Mutating a nanobody against excinuclease ABC subunit C

Our target is excinuclease ABC subunit C from Microbacterium, possibly just one domain of it: MPFTYILRCADGTFYAGSTRDLGRRIEQHEAGMGSAYTRRRLPVELAWSGEFERIDDAFAWEKRIQGWSHAKREAFILGGIDAVRGWSVRTRHSP

We start from this nanobody, with residues numbered sequentially along each chain: QVQLQESGGGLVQAGGSLRLSCAASGNIFRLYPMGWYRQAPGKEREFVAAIYSSGSTKYADSVKGRFTISRDNAKNTVYLQMNSLKPEDTAVYYCASGGRFYWGQGTQVTVSS

Predicted structure:
């Protein structure tokens, strides 16, 4: 089953990815073999994952999460989709 | 799959304390943030507290300074120490995993005035 996942990095930032094998992918990241971003920010820990029927759907969610601010990602990790529904108070325009 | 077993609820007077426990089976304890949610009758479930596998914590504003979340990795158990309890804290408290939002059966906390 495909997954979207979020890792919390040592510097407090979040990394989003997608994979068909979550356990193996997390091990790769922990070993410094996952990505350049996470390799420079070890240790990492799993913060969230979501399971999908299709990898294309998991990838679409990865891209959606990658567009979020740090604060929105953390709200999602802690409270799920309901916590980010109505996250409209963020300005989309420079006033 | 994963089982979460809450315990430690009960009846307590306002100003009192309770300690909730949540024992987790399977490997989710070590992989995901663990947390507590609560639901009062007729209200939506709300976030109370969470703890990451690293030990970092987050709290709802309504419980900051009164509640403390902790974990014991050797026992695969997460705790919620609840101090200075108020009648507004009356609810069923659920242990949850952030990964897939599994909930246990819940434990009732009733705070009388």
């Amino acid at each position: 089953m495909p997954f979207t996942y979020i890792l919390r990095c040592a510097d407090g930032t979040f990394y989003a990815g997608s994979t068909r094998d979550l356990g193996r992918r997390i091990e790769q990241h922990e070993a410094g073999m996952g990505s350049a971003y996470t390799r420079r920010r070890l240790p990492v820990e799993l913060a969230w994952s979501g399971e999908f029927e299709r990898i294309d759907d998991a990838f679409a969610w990865e891209k959606r999460i990658q567009g979020w601010s740090h604060a929105k990602r953390e709200a999602f990790i802690l409270g799920g989709i309901d916590a980010v529904r109505g996250w409209s108070v963020r300005t989309r325009h420079s006033p | 799959q994963v089982q979460l077993q809450e315990s430690g609820g009960g009846l307590v007077q306002a100003g009192g304390s309770l300690r909730l426990s949540c024992a987790a089976s399977g490997n989710i304890f070590r992989l995901y943030p663990m947390g507590w949610y609560r639901q009062a009758p007729g209200k939506e479930r709300e976030f109370v507290a969470a703890i990451y596998s690293s030990g970092s914590t987050k709290y709802a504003d309504s419980v900051k300074g009164r509640f403390t979340i902790s974990r014991d990795n050797a026992k695969n158990t997460v705790y919620l120490q609840m101090n200075s309890l108020k009648p507004e804290d009356t609810a069923v408290y659920y242990c949850a995993s952030g990964g897939r939002f599994y909930w246990g059966q819940g434990t009732q906390v009733t705070v009388s005035s």

Every structure here is computed, and so is every verdict on whether binding strengthens, weakens or holds; nothing is measured.

The first candidate is P33L, in CDR1, where the proline rests against target A47. Predicted affinity rises, and we keep the mutation. The nanobody shifts, and the backbone of L33 hydrogen bonds to that of target L46. Proline has no amide hydrogen to donate, so replacing it may be what allows this pairing. In the shift, binder R100 settles against target G79, while binder Y32 loses its bond to target S49.

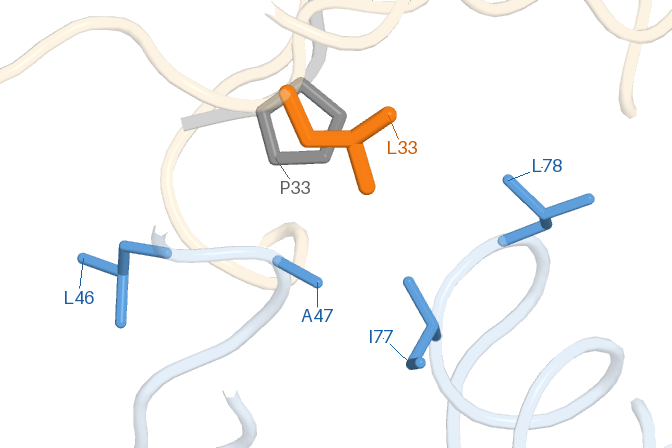
P33L, with the old side chain in gray, the new in orange, and target L46, A47, I77 and L78 in blue. Only one of the repeated predictions is pictured each time, with dashes for its possible hydrogen bonds; the discussion ignores those that don't recur across predictions.

Next come L33Y, S53H and R100T. L33 has that backbone bond, S53 hydrogen bonds to target E45, and R100 to the backbone of target G79. Predicted affinity falls sharply. No reliable pose emerges, so although the larger rings may crowd the interface, we cannot assign blame.

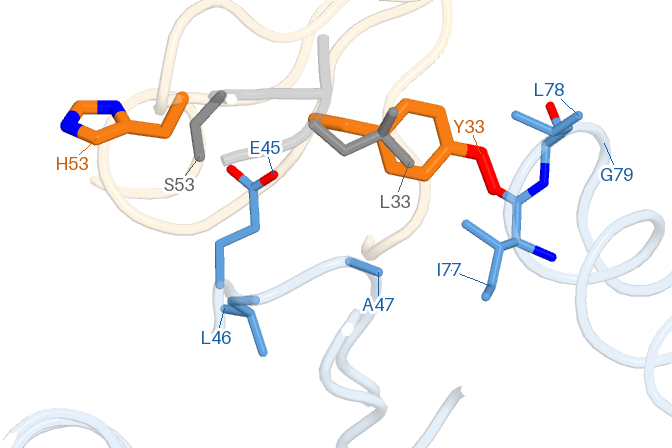
L33Y and S53H, with target E45, L46, A47 and L78.

Now consider S54Y, G99A and F101W. S54 hydrogen bonds to target R8 and E45, G99 grazes the target strand from A47 to S49, and F101 lies against target S49 and G50. Here predicted affinity falls. Y54 leans on target P43 and E45 without the serine's bonds, A99 stays in faint contact, and W101 only brushes S49. Either the lost bonds or the looser packing could be responsible.

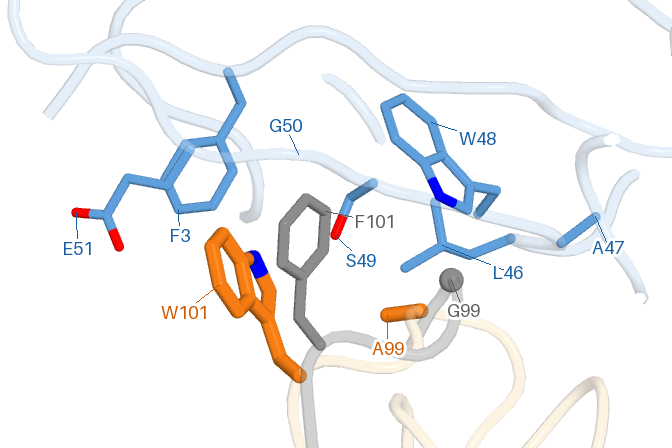
F101W and G99A, with target F3 and L46 through E51.

Another candidate combines F101W with A50P and S56D. F101 still lies on target S49 and G50, while A50 just reaches target L78 and S56 just reaches target R8. The result is a fall in predicted affinity. P50 packs against L78 and D56 forms a salt bridge with R8, but W101 makes little contact, and hydrogen bonds vanish from binder Y52 to target E74 and from binder S54 to R8. The tryptophan is a recurring suspect, though it is not isolated.

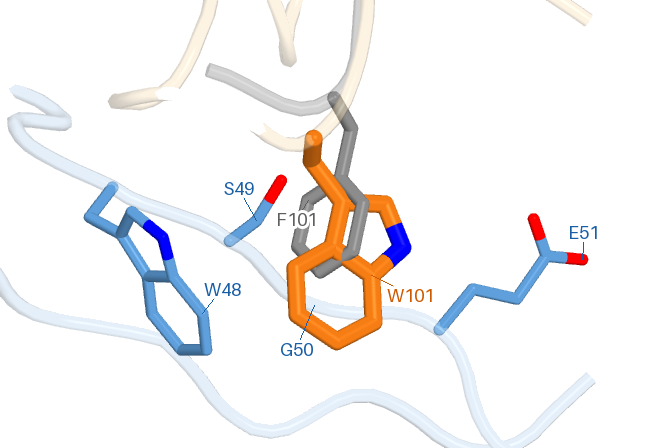
F101W, with target W48, S49, G50 and E51.

What about Y52F with S56G? In CDR2, Y52 rests on target R8 and E45 and bonds to target E74, while S56 skims R8. Predicted affinity falls steeply, and the nanobody cannot be placed with confidence. Losing the tyrosine hydroxyl may matter, but glycine could also loosen the loop.

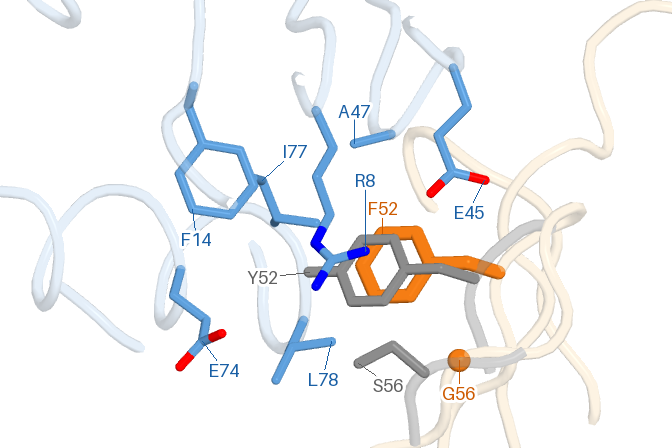
Y52F and S56G, with target R8, E45 and E74.

S54D, by itself, replaces the serine that bonds to target R8 and E45. Predicted affinity rises, so D54 joins L33 in the best design so far. The aspartate makes a salt bridge with R8. That charge pairing probably outweighs a new close approach between two acids, binder E44 and target D82.

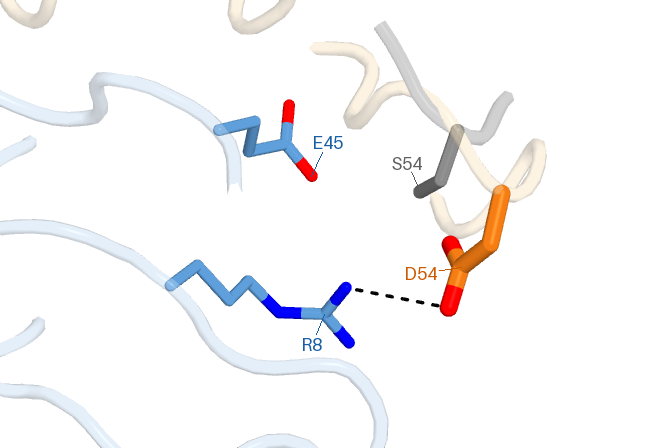
S54D, with target R8 and E45.

Over in CDR3, F101R replaces a ring that now touches target F3 and S49. We see a rise in predicted affinity and carry the arginine forward. It keeps the contact with F3, while its neighbour R100 gains hydrogen bonds to the backbone of target F76 and I77. The benefit may therefore be indirect, through a better seated loop.

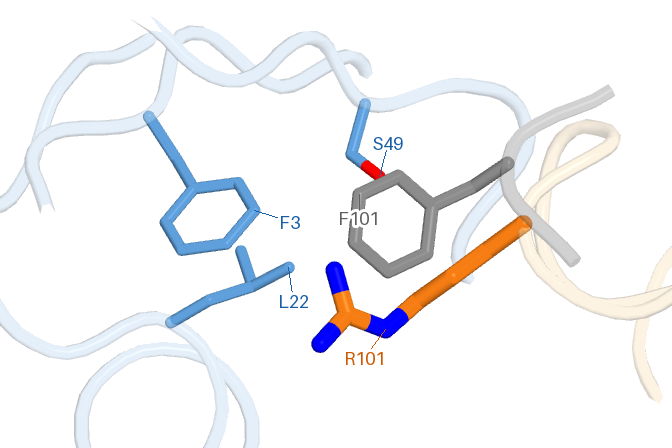
F101R, with target F3, L22 and S49.

Then we have S56N, K58S and G99S. S56 and G99 touch the target only lightly, while K58 lies along target E74 and L78 and forms a salt bridge with E74. Predicted affinity falls a long way. S99 adds bonds to the backbone of target A47 and I77, and N56 still skims target R8, but S58 hardly reaches the lysine's partners. Binder D54 also ends up near the like charge of target E45. The lost salt bridge is a plausible cause among several.

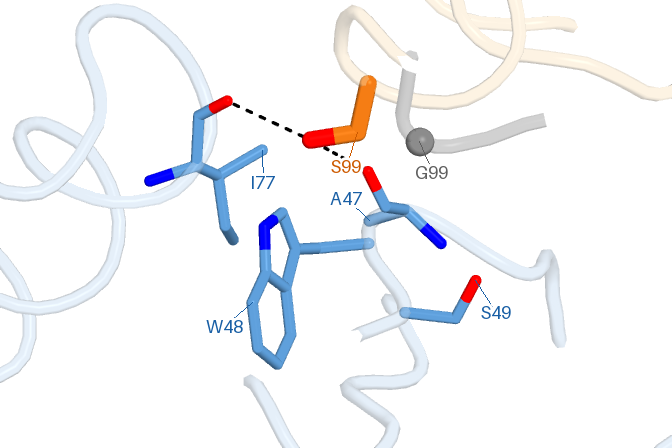
G99S, with target A47, W48, S49 and I77.

R30N, R100Y and R101T exchange three arginines. R30 pairs with target E30, R100 bonds to the backbone of target F76 and I77, and R101 touches target F3. There is a large fall in predicted affinity. N30 has no lasting contact, Y100 moves to target G79 and G80, and T101 bonds to target S49. Apparently these do not make up for what the arginines supply together.

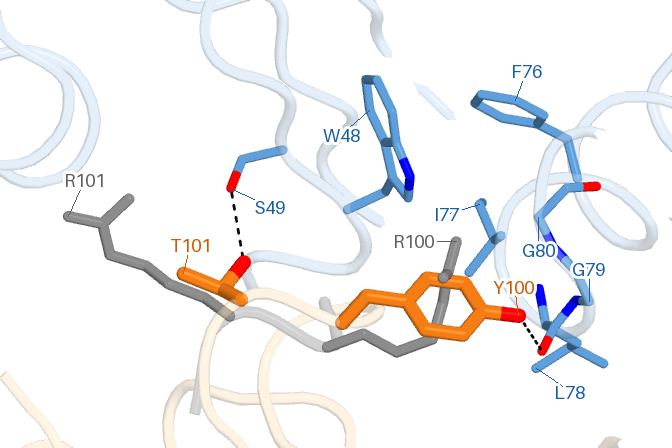
R100Y and R101T, with target S49 and F76 through G80.

R30M changes only the arginine paired with target E30. Predicted affinity holds about level, and the best design so far stays as it is. M30 rests on target L46 and binder F29 meets target I26, so nonpolar packing seems to compensate for the salt bridge.

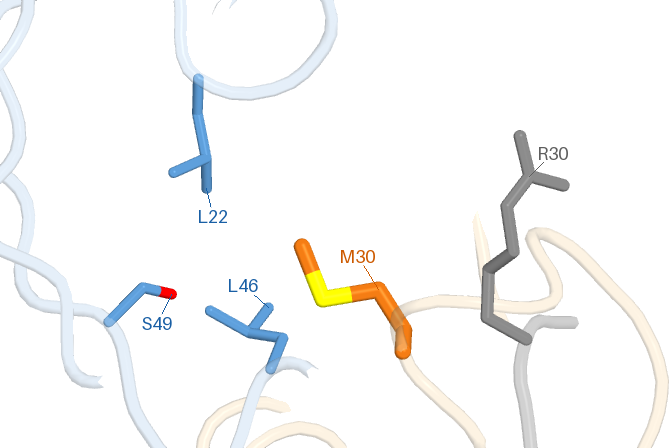
R30M, with the old binder overlaid on the new pose beside target L22, L46 and S49.

S56T and G99P alter two light contacts, one with target R8 and one with the target strand from A47 to S49. Predicted affinity rises, and both mutations stay. T56 hydrogen bonds to R8, and P99 fits against target A47 and W48. Proline may also stiffen CDR3, though we cannot divide the credit between the two.

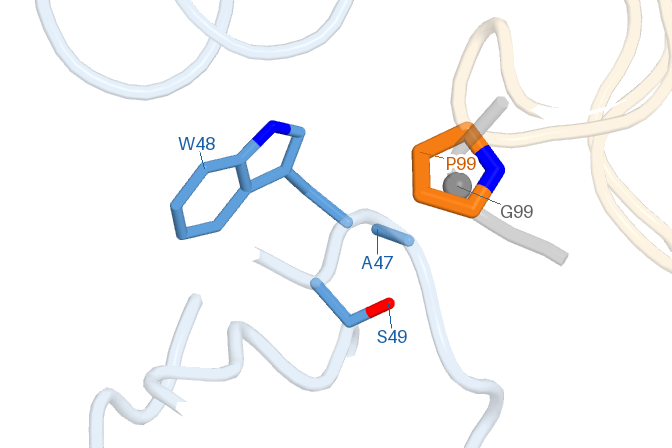
G99P, with target A47, W48 and S49.

Back in CDR1, Y32S replaces a ring lying against target E45. This time predicted affinity falls. Serine only grazes target E45 and L46, and binder R30 loses its salt bridge to target E30. The ring likely both covers this surface and helps position the loop.

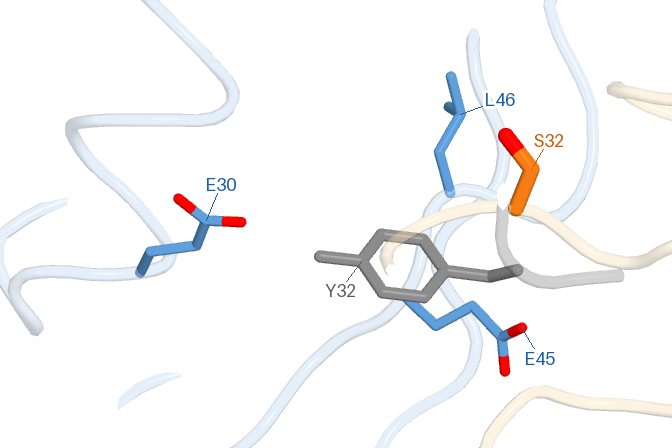
Y32S, with target E30, E45 and L46.

R30M now appears with S53G and T57A. R30 pairs with target E30, S53 bonds to target E45 through both backbone and side chain, and T57 has no consistent contact. Predicted affinity rises, and all three are carried forward. M30 and binder F29 again meet target L46 and I26, G53 keeps the backbone bond, and A57 remains without a steady partner. Binder R101 gains a bond to the backbone of target S49. Since R30M alone is neutral in an earlier design, the gain may depend on the mutations around it.

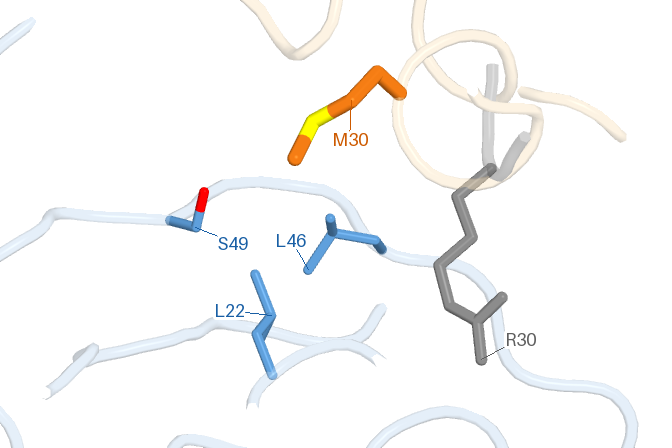
R30M and target L22, L46 and S49, with the old binder superimposed on the new pose.

Take Y52I, G98S and R100I. Y52 contacts target R8, E45 and E74, G98 skims the target strand around W48, and R100 bonds to the backbone of target F76 and I77. Predicted affinity falls far, with no dependable pose to inspect. Isoleucine cannot make the side-chain hydrogen bonds of tyrosine or arginine, which may be part of the explanation.

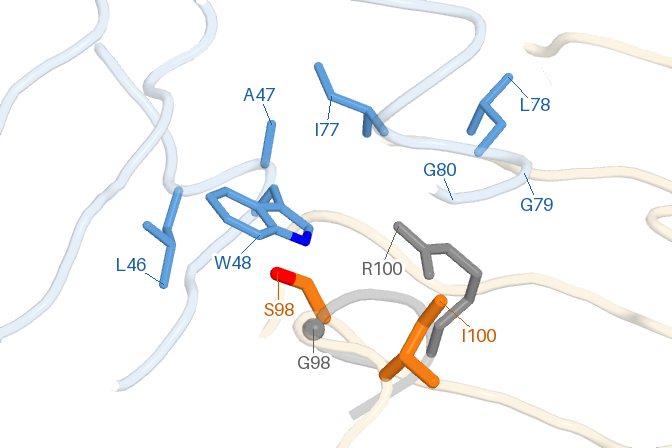
R100I and G98S, with the variant overlaid on the earlier design's pose beside target L46 through W48 and I77 through G80.

With G53S, T56D and P99V, we change a glycine whose backbone bonds to target E45, a threonine bonded to target R8, and a proline now nestled against target W48 and I77. Predicted affinity falls heavily. The new contacts look reasonable: S53 regains its side-chain bond, D56 forms a salt bridge with R8, and V99 meets target A47 and W48. However, binder M30 leaves target L46, and binder R100 loses its bonds to target F76 and I77. Perhaps the proline helps hold R100 in place.

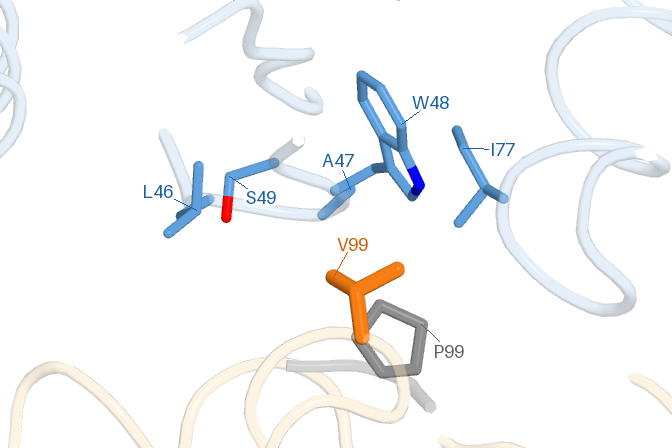
P99V, with target L46 through S49 and I77.

R101W replaces an arginine that now bonds to both the backbone and side chain of target S49. Predicted affinity falls. Tryptophan scarcely reaches S49, and binder R100 again lets go of target F76 and I77, suggesting that R101 supports its neighbour as well as making its own bonds.

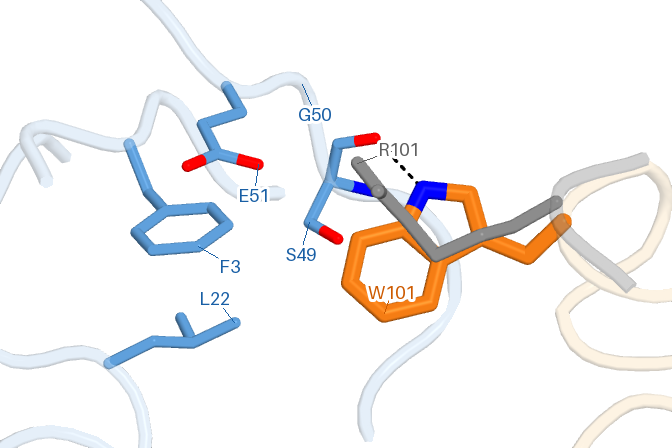
R101W, with target F3, S49, G50 and E51.

The best design overall carries R30M, P33L, S53G, S54D, S56T, T57A, G99P and F101R. Its interface is confidently modelled, and its predicted affinity is far above that of the start. Here is its sequence: QVQLQESGGGLVQAGGSLRLSCAASGNIFMLYLMGWYRQAPGKEREFVAAIYGDGTAKYADSVKGRFTISRDNAKNTVYLQMNSLKPEDTAVYYCASGPRRYWGQGTQVTVSS

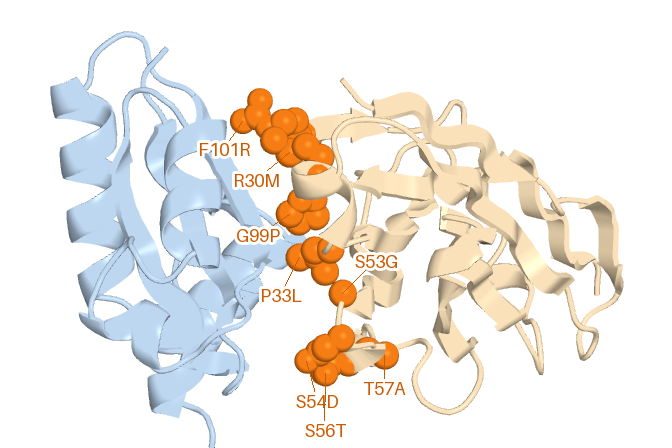
The final complex, with the target pale blue, the binder pale orange, and side chains that differ from the start as orange spheres.

So what does this target want? In CDR1, the predictions favor leucine over proline at 33 and a tyrosine at 32, beside the target strand from E45 to A47. Position 30 accepts arginine or methionine. In CDR2, they favor polar partners for the target's charges: D54 and T56 for target R8, the backbone at 53 for target E45, and Y52 and K58 for target E74. Binder L33, Y37 and F47 cover target L78, although the latter two go untested. In CDR3, they favor P99 against target W48 and I77, followed by two arginines that bond to the target backbone.

The predictions argue against serine at 32 and tryptophan at 101. With less certainty, because these mutations come only in groups, they also discourage aspartate at 56 and replacing Y52, K58 or R100. An added contact seems to be worth little when the surrounding hydrogen bonds come undone.